The target is a DZANK-type domain-containing protein from Bacillaceae. Its site combines a helical surface of mixed charged and hydrophobic residues with cysteine-rich loops that present glycine backbone, phenylalanines and lysines. The binder is a helical minibinder of 90 residues. All structures and outcomes here come from computational prediction and have not been tested experimentally.

Target sequence: MNDLQSKLGGGLNKIQDSLQQGKQKLQTVQEISQQKKIIQEASSKRALLLIQAGEEVYRKVRNGDIQNEELKERFNLLIELDQRIYGAQQMITSLNQANSDSMSCTGCGSAVTANDKFCGSCGTQVVIPSSEELDTKVCRTCDQSVPANTQFCNCCGTKF

Starting binder sequence: DDERFFNIMRGYFMLDRAAYNLIESGDYSEEELEEMLEYLEHMEELLKELKEEEEDEERREMIQMMIERIRERKREVRELLREARRRERQ

In silico complex, binder last:
């Protein structure tokens, strides 16, 4: 009788201990998951805010509204990248025009016209194919040559 | 899906830059302001559609912040448009 009660009590305690360990482990995993979610959400907001602030400072340095040599050096690569992006967009539009009667957006491929300033499907600025017969002008901010009727510089966005 | 997200995000940055440069120029017509407002309104609708399609909470939060930024630009352009219309009546 006492030996059987001891064995039954020992078995029940082991089962209860195992269940409590499983509950505590699950609660720990849930708590870690909640903290990881907080980190992910805060990190994403932080990244977007930094990108937006970087774009603002870049525009102001490029326009001359902020004069700081370290920032100018830091952003020199962005000027080169903006020029490279625009050059690639011009190449894409020229290649597409050679293969089609219609213009297409360099960002999403949707049909656009020369009168569209921004694509209706994705918002990307419309890039007109290069031509030696096309009148051009030079952007006062970045020195990029663009079509004469351009409202916003294709490279830096400066309003004409 | 990822391609659509990135295409719209690139368009967003270009449009926001154009809006900022229009406002900062101080040299704009009523027609230019009206056109910019239309582009900003269209971008807001694209971002709302993108948010509804997006299942990732982090991307949904990013899209919401972009929507709020576009709304701020719209308010700025609307104020300038009201001022331009007053000048045209004088």
């Amino acid at each position: 009788m006492n030996d059987l009660q001891s064995k039954l009590g020992g078995g029940l305690n082991k089962i209860q201990d195992s269940l409590q360990q499983g509950k505590q482990k699950l609660q720990t995993v849930q708590e870690i998951s909640q903290q990881k979610k907080i980190i992910q959400e805060a990190s994403s907001k932080r990244a977007l805010l930094l990108i937006q602030a970087g774009e603002e400072v870049y525009r102001k340095v490029r326009n001359g509204d902020i004069q700081n040599e370290e920032l100018k050096e830091r952003f020199n690569l962005l000027i080169e990248l903006d020029q490279r992006i625009y050059g690639a967009q011009q190449m894409i539009t020229s290649l597409n025009q050679a293969n089609s009667d219609s213009m297409s957006c360099t960002g999403c491929g949707s049909a656009v016209t020369a009168n569209d300033k921004f694509c209706g499907s994705c918002g990307t600025q419309v890039v007109i194919p290069s031509s030696e017969e096309l009148d051009t002008k030079v952007c006062r901010t970045c020195d990029q040559s663009v079509p004469a009727n351009t409202q916003f510089c294709n490279c830096c966005g400066t309003k004409f | 899906d990822d391609e659509r997200f990135f295409n719209i995000m690139r368009g967003y940055f270009m449009l926001d830059r154009a809006a900022y440069n229009l406002i900062e120029s101080g040299d704009y017509s009523e027609e230019e302001l009206e056109e910019m407002l239309e582009y900003l309104e269209h971008m807001e609708e694209l971002l709302k559609e993108l948010k509804e399609e997006e299942e990732d909470e982090e991307r949904r939060e990013m899209i919401q912040m972009m929507i709020e930024r576009i709304r701020e630009r719209k308010r700025e352009v609307r104020e300038l448009l009201r001022e331009a219309r007053r000048r045209e009546r004088q």

Initially, the binder's first helix spans both parts of the site, its second lies against the loops, and its third meets the helical surface. Each design is compared with its parent, the best design up to that point. Replacements always refer to the binder.

R10S+E32V+E35L scores below the parent. R10 has no steady partner, but on the second helix E32 and E35 form salt bridges with target K159 and K117. Valine and leucine cannot pair with these lysines, which may explain why the design has no reliable pose.

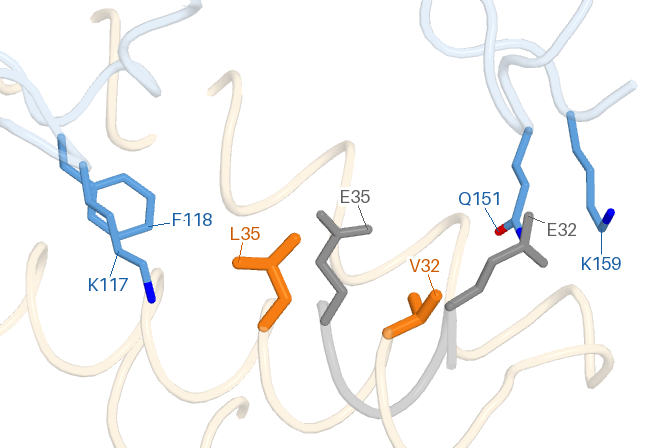
E35L and E32V near target K117, F118, Q151 and K159, with old side chains gray, new ones orange and target residues blue. In every panel, a dashed line is a polar contact in that particular model; the text counts only contacts that most of the models share.

R4H+L15V+S25A is predicted to bind more weakly. In the parent's first helix, L15 packs against target F118, while R4 and S25 only graze the target. Valine shortens that hydrophobic reach, but the new complex is too uncertain to show which replacement matters.

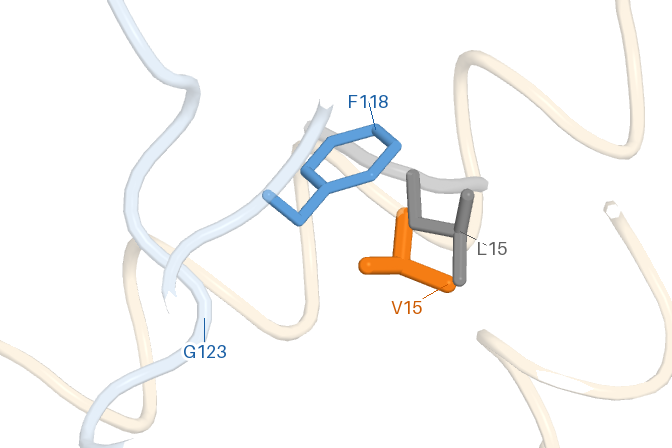
L15V beside target F118 and G123.

Y20F+N21R also scores below the parent, and its placement is uncertain. Y20 rests against target R59, and N21 hydrogen-bonds to the backbone of target G157. Phenylalanine keeps the ring, whereas arginine puts a long cation in place of a compact amide, plausibly a poor fit near the target's basic residues.

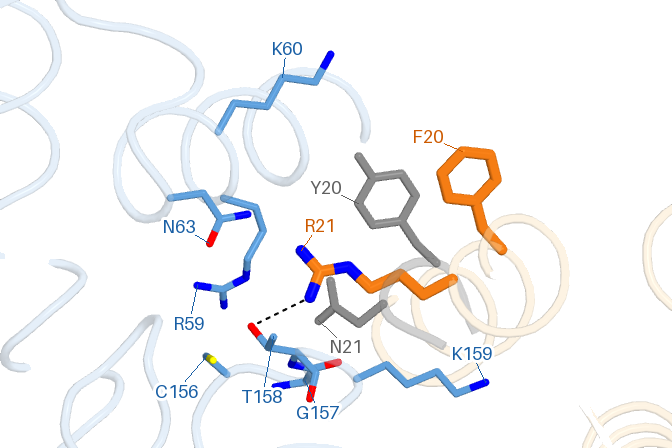
N21R and Y20F near target R59, K60, N63 and G157.

For Y39V+R69K, predicted binding is weaker, with no dependable pose. Y39, on the second helix, lies against target K117 and F118 and hydrogen-bonds to the K117 backbone. Valine lacks both its reach and its hydroxyl. Lysine retains the charge with which R69 pairs with target E56, so position 39 is the likelier cause.

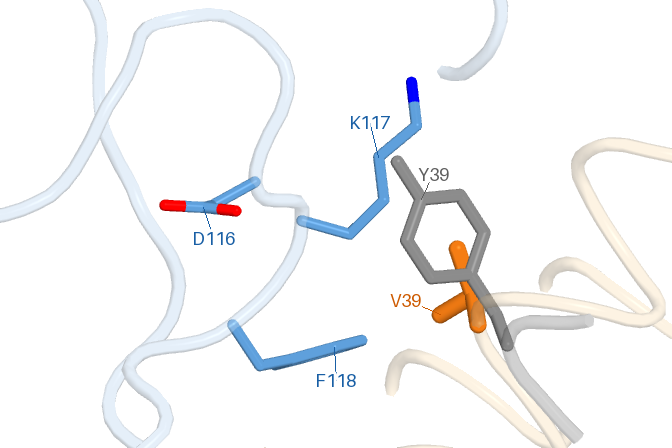
Y39V beside target D116, K117 and F118.

E35F+E58H scores about level with the parent and is not kept. Position 35 trades its salt bridge with target K117 for packing against F118, Q125, Q151 and F152, while binder E38 takes over the lysine. H58 preserves a hydrogen bond to target S44. Contacts lost along the first helix may offset the gains.

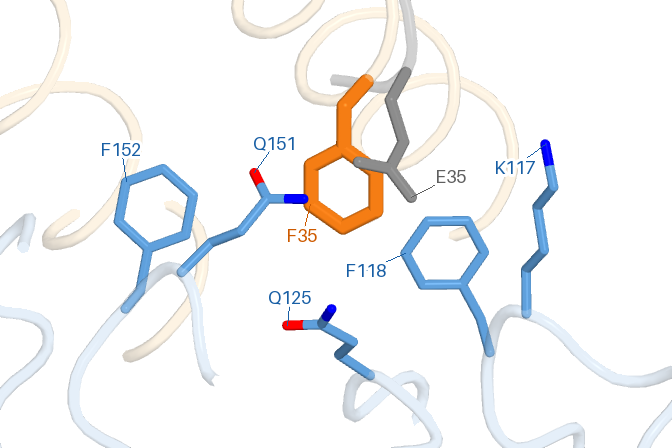
E35F among target K117, F118, Q125, Q151 and F152.

D16F+E32D is predicted to bind more weakly and cannot be placed with confidence. Phenylalanine removes the salt bridge between D16 and target R59. Aspartate keeps the charge of E32 but may be too short to reach target K159.

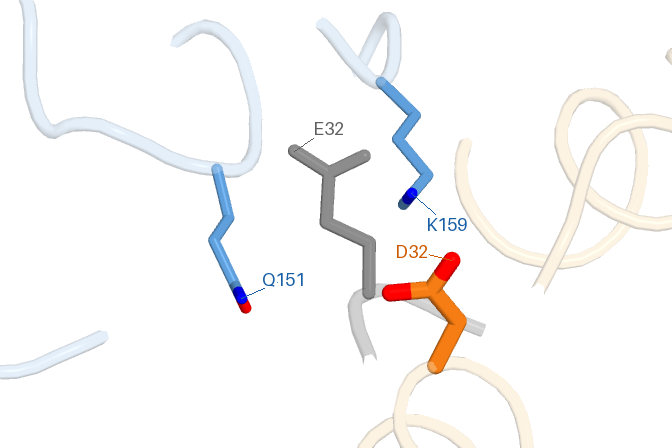
E32D near target Q151 and K159.

R10H+L15V leaves the score essentially unchanged, and the parent stays. H10 gains packing against target I85, while V15 loses target F118 and only brushes G123. Valine is therefore tolerable in this setting, which suggests that it does not alone explain the result for R4H+L15V+S25A.

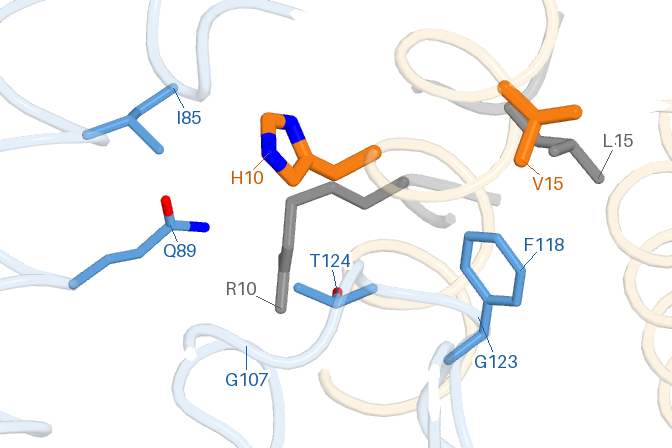
R10H and L15V near target I85, G107, F118 and G123.

E32N+H42M scores below the parent, without a well-defined complex. Asparagine neutralizes the partner of target K159. On the same helix, H42 lies against target G120 and hydrogen-bonds to its backbone, and methionine offers neither that bond nor a flat ring. Either change could be responsible.

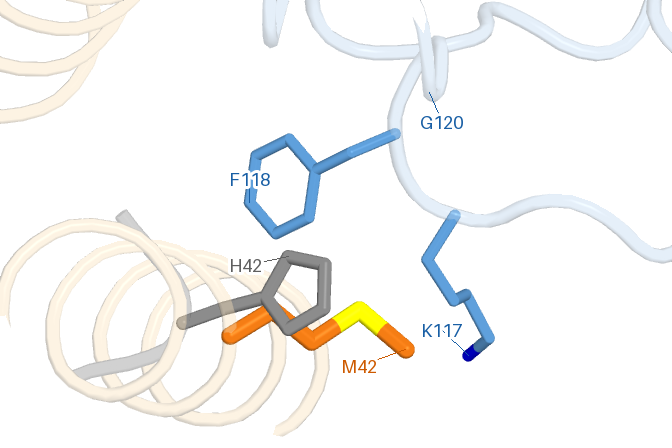
H42M near target K117, F118 and G120.

With A18L+M62K, binding is again predicted to be weaker. A18, on the first helix, packs against target F152, and M62, on the third, lightly touches target S44 and L48. Branched leucine may fit poorly, or lysine may be unwelcome beside L48; no trustworthy pose is available to decide.

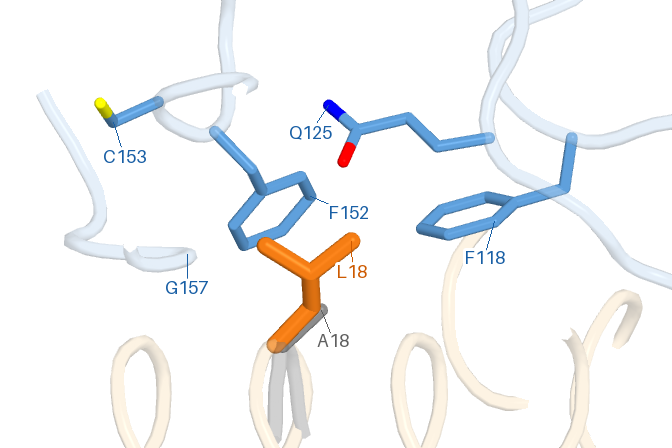
A18L laid onto the parent's pose, near target F118, Q125, F152 and G157.

A18F+E35D scores above the parent and replaces it. Where alanine meets only target F152, phenylalanine also reaches Q125 and G157, and D35 retains the salt bridge with target K117. A flat ring may suit this loop surface better than leucine does, although its contribution is not isolated from that of E35D.

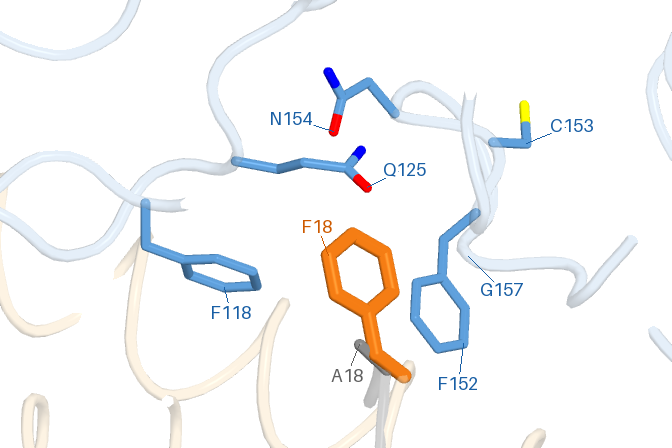
A18F beside target F118, Q125, F152 and G157.

Y20G+H42F+E61I is predicted to bind more tightly, and all three replacements are carried forward. F42 gives up a backbone hydrogen bond but lies against target F118, C119 and G123. On the third helix, E61 by now hardly meets target K45, whereas I61 packs against E41, S44 and K45, presumably along their carbon atoms. G20 loses the tyrosine's packing on target R59 and K60, perhaps making room for binder N21 and E24, which now engage R59 as D16 releases it. The credit cannot be divided among the three.

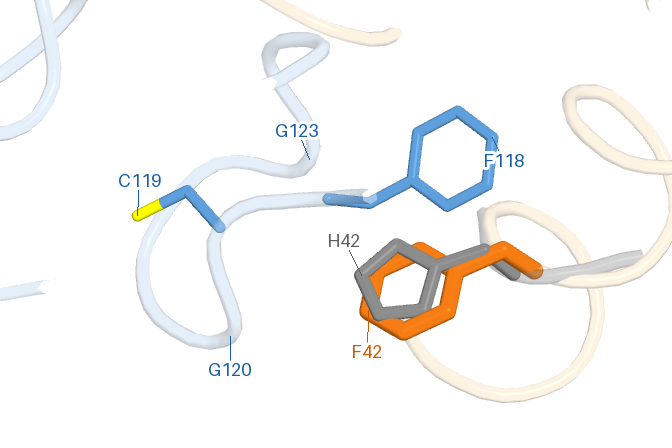
H42F beside target F118, C119, G120 and G123.

G11S+R73E scores above its parent and becomes the next one. G11, on the first helix, scarcely reaches target C122. Serine packs against G123 and hydrogen-bonds to the backbone of C122 and to both backbone and side chain of T124, as suits a small hydroxyl facing an exposed loop. E73 has no steady partner, but the replacement removes a positive charge near target R59. Both changes may help.

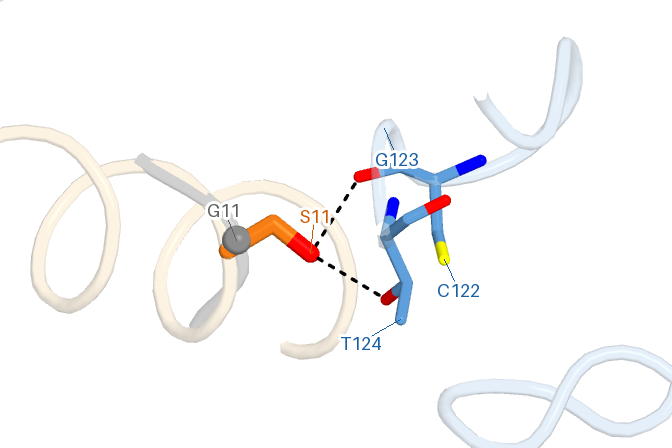
G11S beside target C122, G123 and T124.

N7F+F18I scores far below the parent. F7 keeps the contact with target C108 and adds G107, but binder R10 loses its hydrogen bond to the G107 backbone. I18 holds target F152 yet no longer reaches G157. Together with the leucine result, this hints that branched aliphatic residues fit position 18 poorly, although F7 may share the blame.

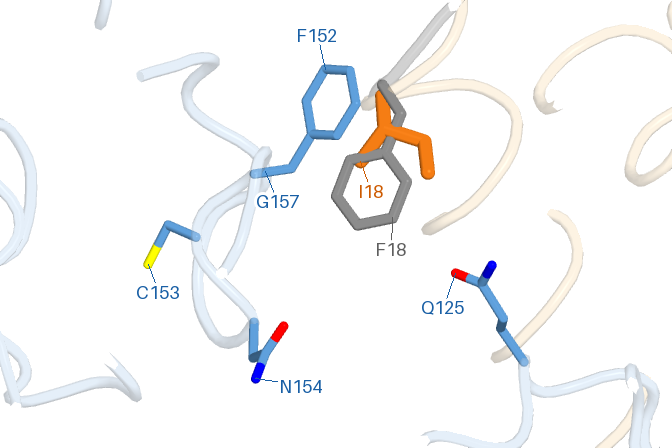
F18I near target Q125, F152 and G157.

Y39R+L50F+E58Q is predicted to bind about as well as the parent, which is retained. R39 keeps the packing on target F118, adds F152, and hydrogen-bonds to Q125 in place of the G123 backbone. Unlike valine, arginine seems able to supply the tyrosine's reach and polar tip. Position 50 makes no steady contact either way, and Q58 loosens the packing on target Q40 and S44.

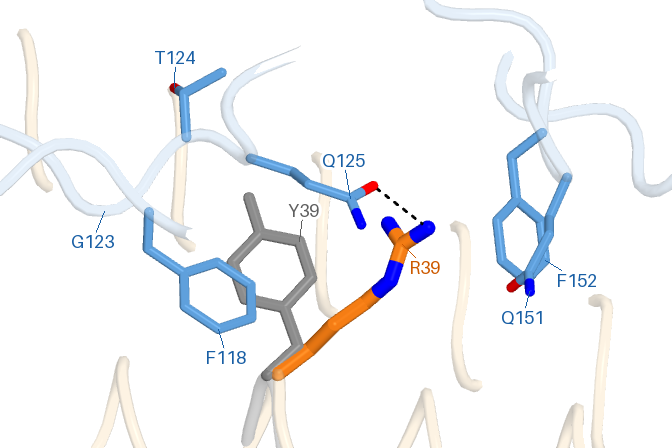
Y39R among target F118, G123, Q125 and F152.

E32I+E38Q is predicted to bind much more weakly. I32 leaves target K159 and packs against Q151. Q38 still lies against target K117 and F118, but its link to the lysine drops from a salt bridge to a hydrogen bond. Binder D35 picks up K117 and S25 bonds to K159, apparently without making up for the lost acids.

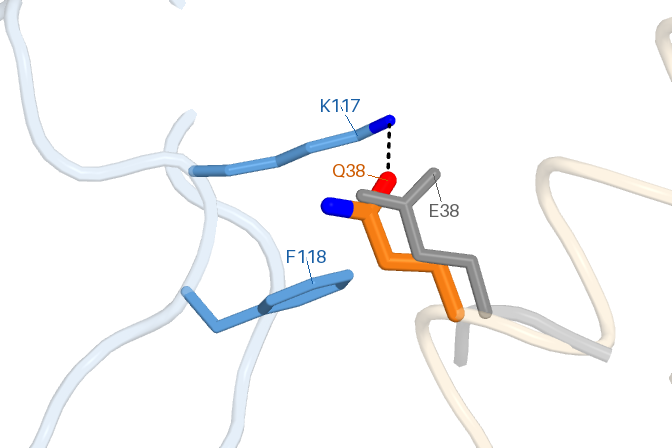
E38Q beside target K117 and F118.

The best design overall is thus the one completed by G11S+R73E, which carries G11S+A18F+Y20G+E35D+H42F+E61I+R73E. It scores far above the starting design, and its predicted interface is confident.

Final binder sequence: DDERFFNIMRSYFMLDRFAGNLIESGDYSEEELEDMLEYLEFMEELLKELKEEEEDEERRIMIQMMIERIREEKREVRELLREARRRERQ

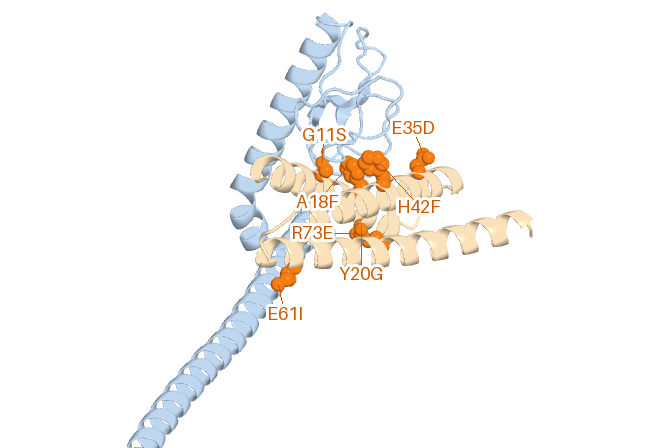
The final complex, with the target pale blue, the binder pale orange and side chains that differ from the start as orange spheres.

Against the target's loops, the predictions favor aromatic rings at binder positions 18 and 42, facing F152 and F118, a small hydroxyl at 11 for the C122–T124 stretch, and a long side chain with a polar tip at 39. They also favor glutamates at 32 and 38, opposite target K159 and K117. Every design that replaces E32 scores lower, although each carries other changes too.

On the target's helical surface, the favored design packs binder F13 against I51 and I61, M62 and M65 along the stretch from E41 to L49. Binder R17, never varied, pairs with target E55 and D82, while N21 and E24 engage R59 beside a minimal residue at 20. The predictions argue against branched aliphatic residues at 18, a short side chain at 39, added positive charge near target R59, and loss of the acids facing the loop lysines. Because replacements always come in groups, each of these preferences remains an inference.